# Designing a nanobody against an HMA domain

## The target and its site

The target is a heavy-metal-associated (HMA) domain-containing protein from Pseudomonadota, and the sequence shown may be just one domain of it. The site spans two helical stretches and their neighboring loops.

Target sequence: MCGEHQHNAACASEPAVSGVRFKVADMTCDHCAGTIRKAFATTMPGTEISIDLASREVTVAGDAAVAAETLRTAGYEPQPIG

Starting nanobody (VHH), 123 residues: QVQLQESGGGLVQAGGSLRLTCALSERNDNIRLLGWFRQPPGKEREFVASLFLAVNIAHYTDSVKGRFTISRDNAENTLYLQMNSLKTEDTAVYYCAAGALLGAGPHGFKVYWGQGTQVTVSS

Co-folded model of the target and the binder:
């Protein structure tokens, strides 16, 4: 997984995830990605997600409302971004 | 520790109805999510329905929308799945699940699972 934010191009090892994007400013700990992935595995299994800890962004190929509530369930407040 | 116990499974004819019940062993303010999953014979466990407790919003897999309803009774600490218009493809072991946020770290979000209840839909 490589950093792609501030509009940098994604690296070849992670294809772009088409979906809704969220800024998650409180993704401040090393464990945040694991917690978020577990919540999505529970609420939206099989849905592609991309987590960029450097830019604090999460991209979800799925329903925006379910994704936002999944992040809140995991303890993170999302801000939709375009 | 949250323990979950399912009940209400059984044998039912196609077109019939069943109501599954999941009793939770304790109130726990850390529980943020309740849900139902199922494992059909010879297949992996799959998502059925979830209830986001903070906003009381339900989410369903497409194959059960309009037929299944997830709900809870907070006073009784009980989760329900009302299953109507049952089809043979709904045959599975049904599991309830609770997702809890216990803090930061790699184990901050924990999922507790029940033991399962068998639902068999005959034609």
């Amino acid at each position: 997984m490589c950093g792609e934010h501030q509009h940098n191009a994604a690296c070849a090892s992670e294809p772009a995830v088409s979906g809704v994007r969220f800024k998650v400013a409180d993704m401040t700990c090393d464990h945040c990605a694991g917690t978020i992935r577990k919540a999505f595995a529970t609420t939206m299994p099989g849905t592609e997600i991309s987590i960029d800890l450097a830019s604090r962004e999460v991209t979800v190929a799925g329903d925006a409302a379910v994704a936002a509530e999944t992040l809140r369930t995991a303890g993170y407040e999302p801000q939709p971004i375009g | 520790q949250v323990q979950l116990q399912e009940s209400g499974g059984g044998l039912v004819q196609a077109g019939g109805s069943l109501r599954l019940t999941c009793a939770l062993s304790e109130r726990n303010d850390n529980i943020r999510l309740l849900g139902w999953f199922r494992q059909p014979p010879g297949k992996e466990r799959e998502f059925v329905a979830s209830l986001f407790l903070a906003v009381n919003i339900a989410h369903y897999t497409d194959s059960v929308k309009g037929r299944f309803t997830i709900s809870r009774d907070n006073a009784e600490n009980t989760l329900y799945l009302q299953m109507n218009s049952l089809k043979t493809e709904d045959t599975a072991v049904y599991y309830c699940a609770a997702g809890a946020l216990l803090g930061a770290g790699p184990h901050g979000f924990k999922v507790y699972w029940g033991q399962g209840t068998q639902v068999t839909v005959s034609s």

Numbering is sequential along each chain and follows no antibody scheme. Substitutions are always in the binder, and target residues are labeled as such. All structures and effects on binding are computed estimates, not measurements. Each mutant is built on the running best and compared with it.

## The three CDR loops

The first mutant combines R to Q at position 32 in CDR1, A to R at position 54 in CDR2, and G to I at position 99 in CDR3. R32 rests against target T73, while A54 and G99 have no steady partner. The mutant ranks far better and becomes the running best.

The pose shifts. Q32 keeps target T73, I99 joins it there, and R54 forms a salt bridge with target E69, despite lying against the like-charged target R72. Charge pairing and added packing probably help, but the substitutions cannot be credited separately.

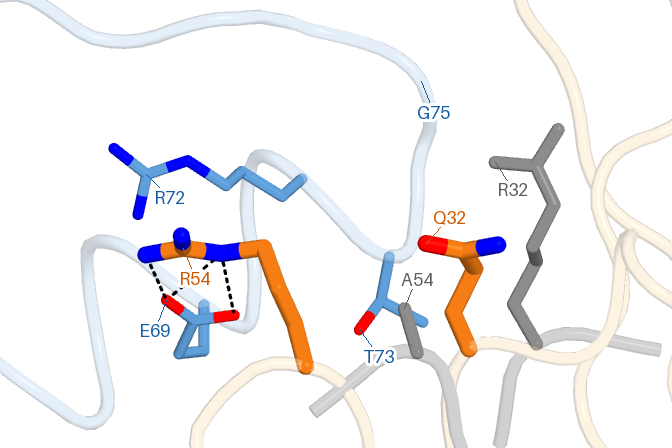
R to Q at position 32 and A to R at position 54 near target E69, R72 and T73, with old side chains gray, new ones orange and target residues blue. Dashes in these pictures mark polar contacts in a single prediction; the text follows the consensus of the predictions, so the two can differ.

Next come R to D at position 54, L to R at position 101, and F to Y at position 109. R54 holds the salt bridge, L101 grazes target residues 72 to 75, and F109 lies against target T35, K38, A39 and A74. The predicted loss is large, with no reliable placement of the binder. Putting an acid near target E69 is one plausible cause among the three changes.

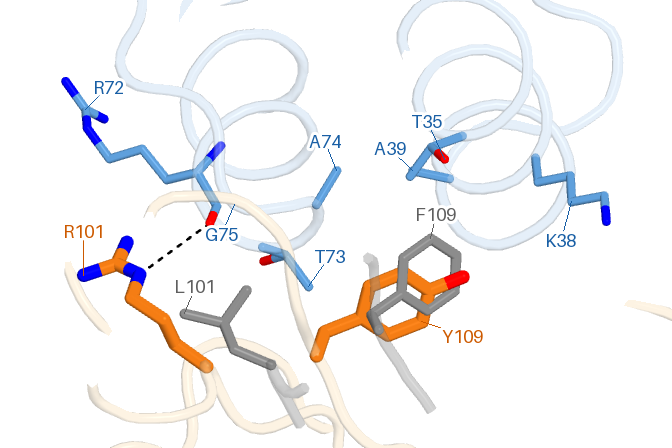
F to Y at position 109 and L to R at position 101, with target T35, K38, A39 and R72 to G75.

G to W at position 108 replaces a CDR3 residue that only brushes target T35 and A74. This mutant underperforms in silico. W108 reaches target H31, but binder I57 loses target A65. The bulky ring may disturb how the whole binder sits.

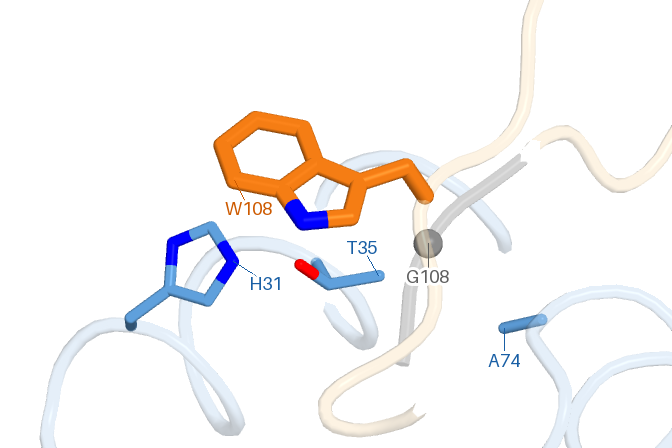
G to W at position 108, with target H31, T35 and A74.

## CDR2 and the surface around target E69

V to E at position 55 alters a side chain resting on target E69. The change is predicted to diminish binding. E55 still touches that glutamate, so repulsion between the negative charges is the likely reason.

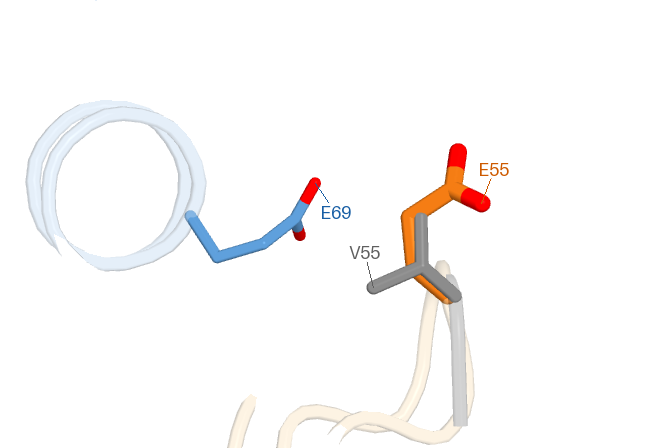
V to E at position 55, beside target E69.

Binder F52 sits against target V66 and E69. With F to W at position 52, the design ranks far worse and has no dependable pose. The larger indole may not fit the space that the phenyl ring occupies.

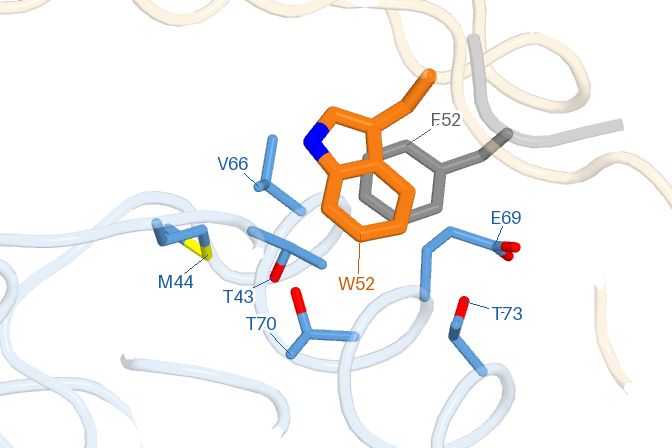
F to W at position 52, with target T43, V66, E69 and T70.

Another mutant pairs Q to D at position 32 with V to R at position 55, where the old residues touch target T73 and E69, respectively. Its rank is essentially unchanged, so the running best stays. In a shifted pose, D32 keeps target T73 and R55 forms a salt bridge with target E69, but R54 loses its own. One bridge seems simply to replace the other.

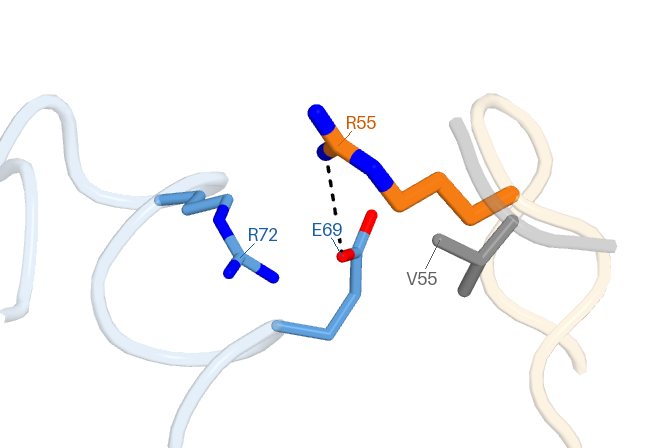
V to R at position 55, with target E69 and R72.

F to L at position 52 puts a smaller, aliphatic side chain in place of the ring against target V66 and E69. A large predicted loss follows, and the pose is again uncertain. Since tryptophan also fares poorly, this spot probably needs a particular shape as well as hydrophobicity.

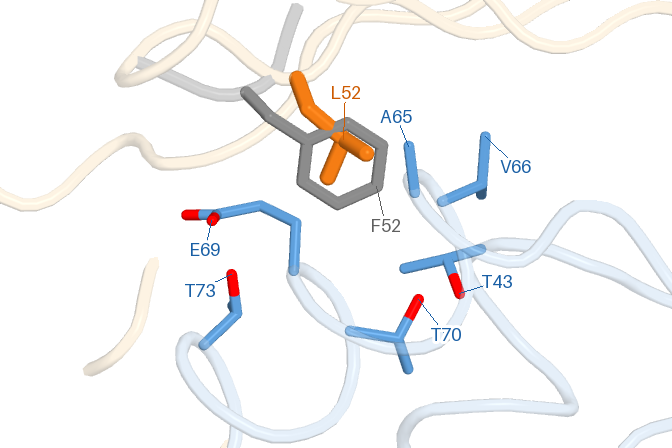
F to L at position 52, with target T43, V66, E69 and T70.

## Around target T43 and the edge at A74

L to V at position 33 is combined with A to T at position 58. L33 contacts target T43, and A58 has no steady contact. The pair outperforms the running best in silico and is carried forward.

V33 touches both target T43 and T73, while T58 only skims target V66. Binder F52 regains target T43, and G108 forms a backbone-to-backbone hydrogen bond with target A74. The shorter valine may let the surfaces settle together, although its effect is not isolated.

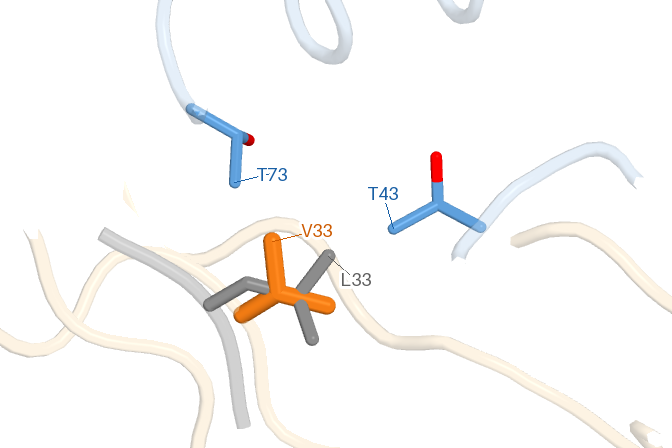
L to V at position 33, with target T43 and T73.

L to Y at position 101 enlarges the residue that lightly touches target R72 to G75. The mutant ranks worse. Y101 lies against target G75, but binder H107 loses target G75 and Y76, and the G108 hydrogen bond disappears. The ring apparently displaces useful contacts along its own loop.

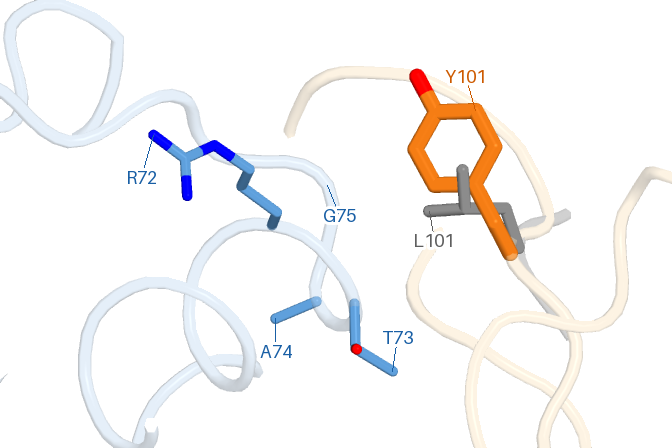
L to Y at position 101, with target R72, T73, A74 and G75.

The next substitutions are V to F at position 33, which touches target T43 and T73, and F to Y at position 109, which touches target T35, K38, A39 and A74. Together they are predicted to diminish binding. F33 keeps only target T43, Y109 lets go of target K38 and A39, and the G108 hydrogen bond is lost. Extra bulk at either position could be responsible.

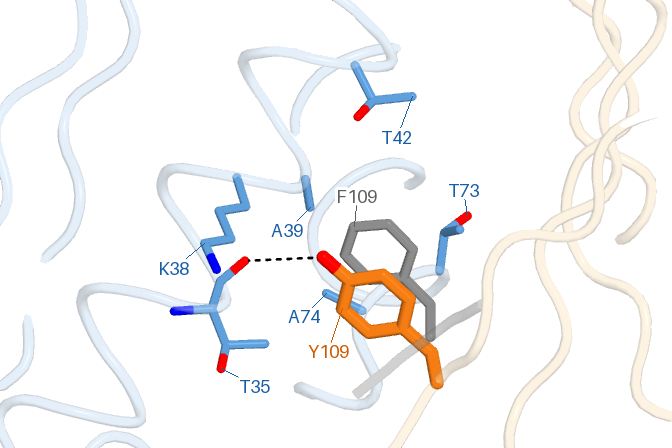
F to Y at position 109, with target T35, K38, A39 and A74.

## From the target K38 patch across to E69

F to E at position 109 puts an acid in place of the ring against target T35, K38, A39 and A74. The result is a predicted loss. E109 finds no steady partner, not even the positive target K38, and binder L101 moves onto target A39 and T42. This patch seems to favor nonpolar packing over charge pairing.

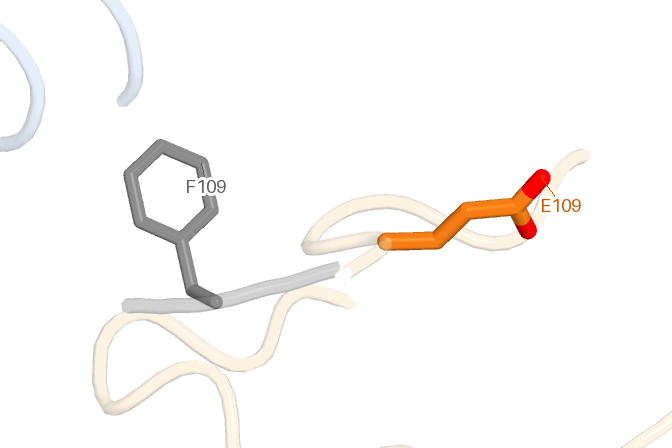
F to E at position 109, with the old binder laid onto the new pose and no target residue close enough to draw.

The following mutant carries S to N at position 50, L to Y at position 101, and F to L at position 109. S50 grazes target T43, L101 brushes target R72 to G75, and F109 covers the target K38 patch. It underperforms in silico.

N50 hydrogen-bonds to the target T43 backbone, L109 keeps much of the patch, and Y101 touches target A74 and G75. However, binder I99 loses target T73 and H107 loses target G75. Y101 is unfavorable by itself, so leucine at 109 cannot be judged here.

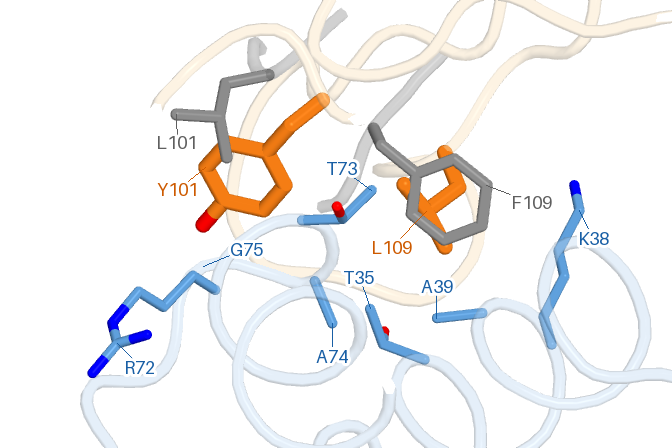
F to L at position 109 and L to Y at position 101, with target K38, A39, A74 and G75.

R to P at position 54 replaces the arginine that pairs with target E69 and leans on target R72. The design ranks far worse. P54 makes no steady contact, and the distant contacts of binder H107 and G108 also give way. The salt bridge may anchor the pose, though proline could also distort CDR2.

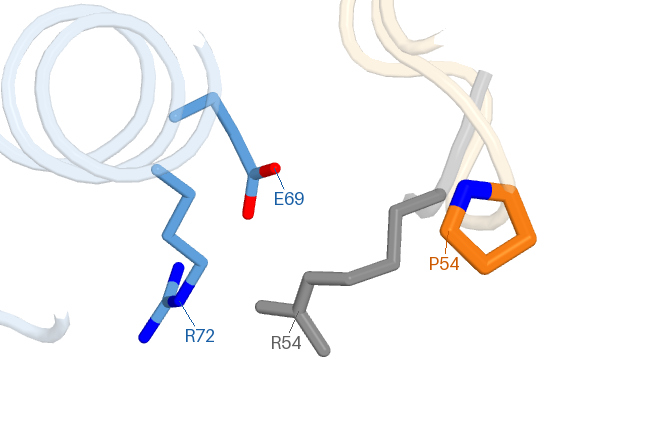
R to P at position 54, with target E69 and R72.

F to S at position 109 exchanges the ring on the target K38 patch for a small polar group. This is predicted to diminish binding greatly. S109 only grazes target T73, while binder Q32 and H107 lose contacts. Removing the nonpolar surface likely loosens the fit, but the contacts do not explain why serine costs more than glutamate.

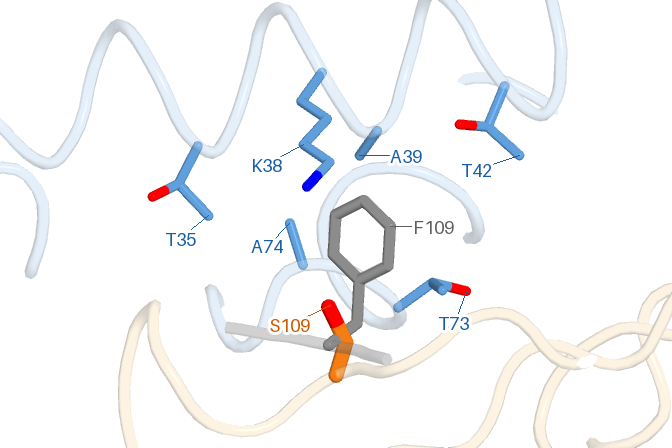
F to S at position 109, with target T35, K38, A39 and A74.

## CDR2 and CDR3 at and beside the contact surface

G to P at position 103 changes a CDR3 residue with no steady target contact. It brings a predicted gain, and the mutant becomes the running best. P103 has no steady partner either, but binder L101 now rests on target A74. Proline restricts backbone motion, so it may hold the loop in a suitable shape.

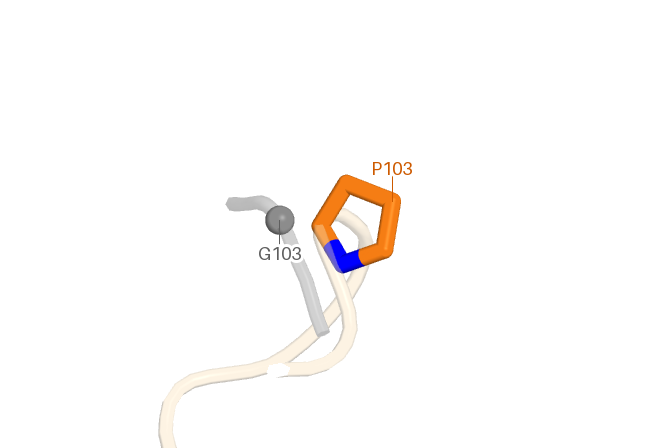
G to P at position 103, with no target residue close enough to draw.

F to I at position 52 comes with I to F at position 57. F52 contacts target T43, V66 and E69, while I57 contacts target A65, V66 and E69. The exchange ranks worse. Both new residues reach target M44, but I52 retains only E69 of its former target partners, and F57 only V66. Moving the ring along the loop apparently does not reproduce the earlier fit.

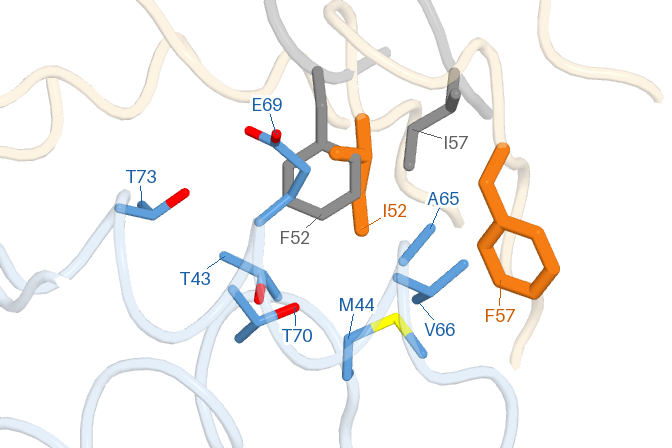
F to I at position 52 and I to F at position 57, with target T43, M44, A65, V66 and E69.

R to E at position 54 is paired with F to V at position 109. R54 bridges to target E69, and F109 now touches target K38, A39 and A74. The mutant underperforms by a wide margin in silico. E54 has no steady contact, V109 misses target A39, and the G108 hydrogen bond breaks. Both the reversed charge and the smaller side chain may contribute.

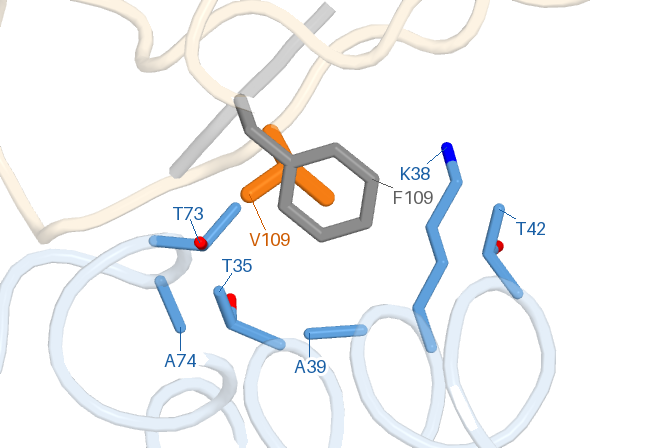
F to V at position 109, with target K38, A39 and A74.

N to G at position 56 removes a CDR2 side chain that has no steady target partner. The predicted effect is neutral, and the running best is kept. G56 makes no steady contact either, suggesting that this side chain contributes little.

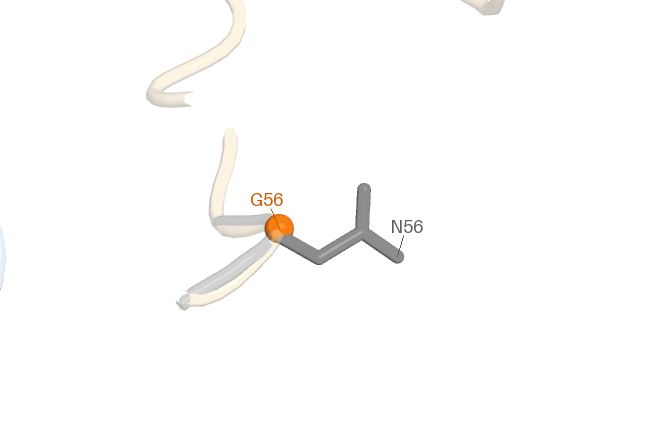
N to G at position 56, with no target residue close enough to draw.

## The whole interface

The overall best is the mutant that introduced P103, and it also carries Q32, V33, R54, T58 and I99. It ranks far better than the start, and its interface is predicted with confidence.

Final sequence: QVQLQESGGGLVQAGGSLRLTCALSERNDNIQVLGWFRQPPGKEREFVASLFLRVNITHYTDSVKGRFTISRDNAENTLYLQMNSLKTEDTAVYYCAAIALLPAGPHGFKVYWGQGTQVTVSS

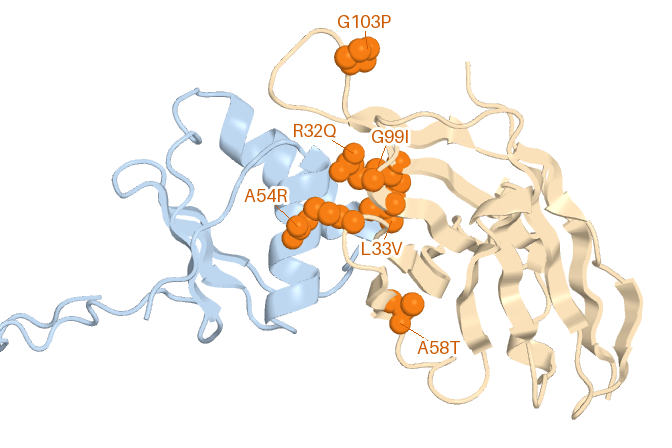
The final complex, with the target pale blue, the binder pale orange and the side chains that differ from the start as orange spheres.

The predictions favor a largely nonpolar binding face with a positive charge beside target E69. Arginine at binder position 54 supplies that charge, and a second at 55 shows no evident benefit. Phenylalanine is preferred at 52, against target T43, V66 and E69, and at 109, against target K38, A39 and A74.

Around these, binder V33 and I99 give aliphatic cover to target T73, and V55 and I57 do so near target E69. In CDR3, the predictions favor leucine at 101, proline at 103 and glycine at 108, an arrangement in which H107 reaches target G75 and Y76 and the G108 backbone bonds to target A74.

They disfavor acids at binder positions 54 and 55, proline at 54, larger or smaller replacements for F52, polar or charged residues at 109, and bulky rings at 101 or 108, where a new contact comes at the cost of existing ones.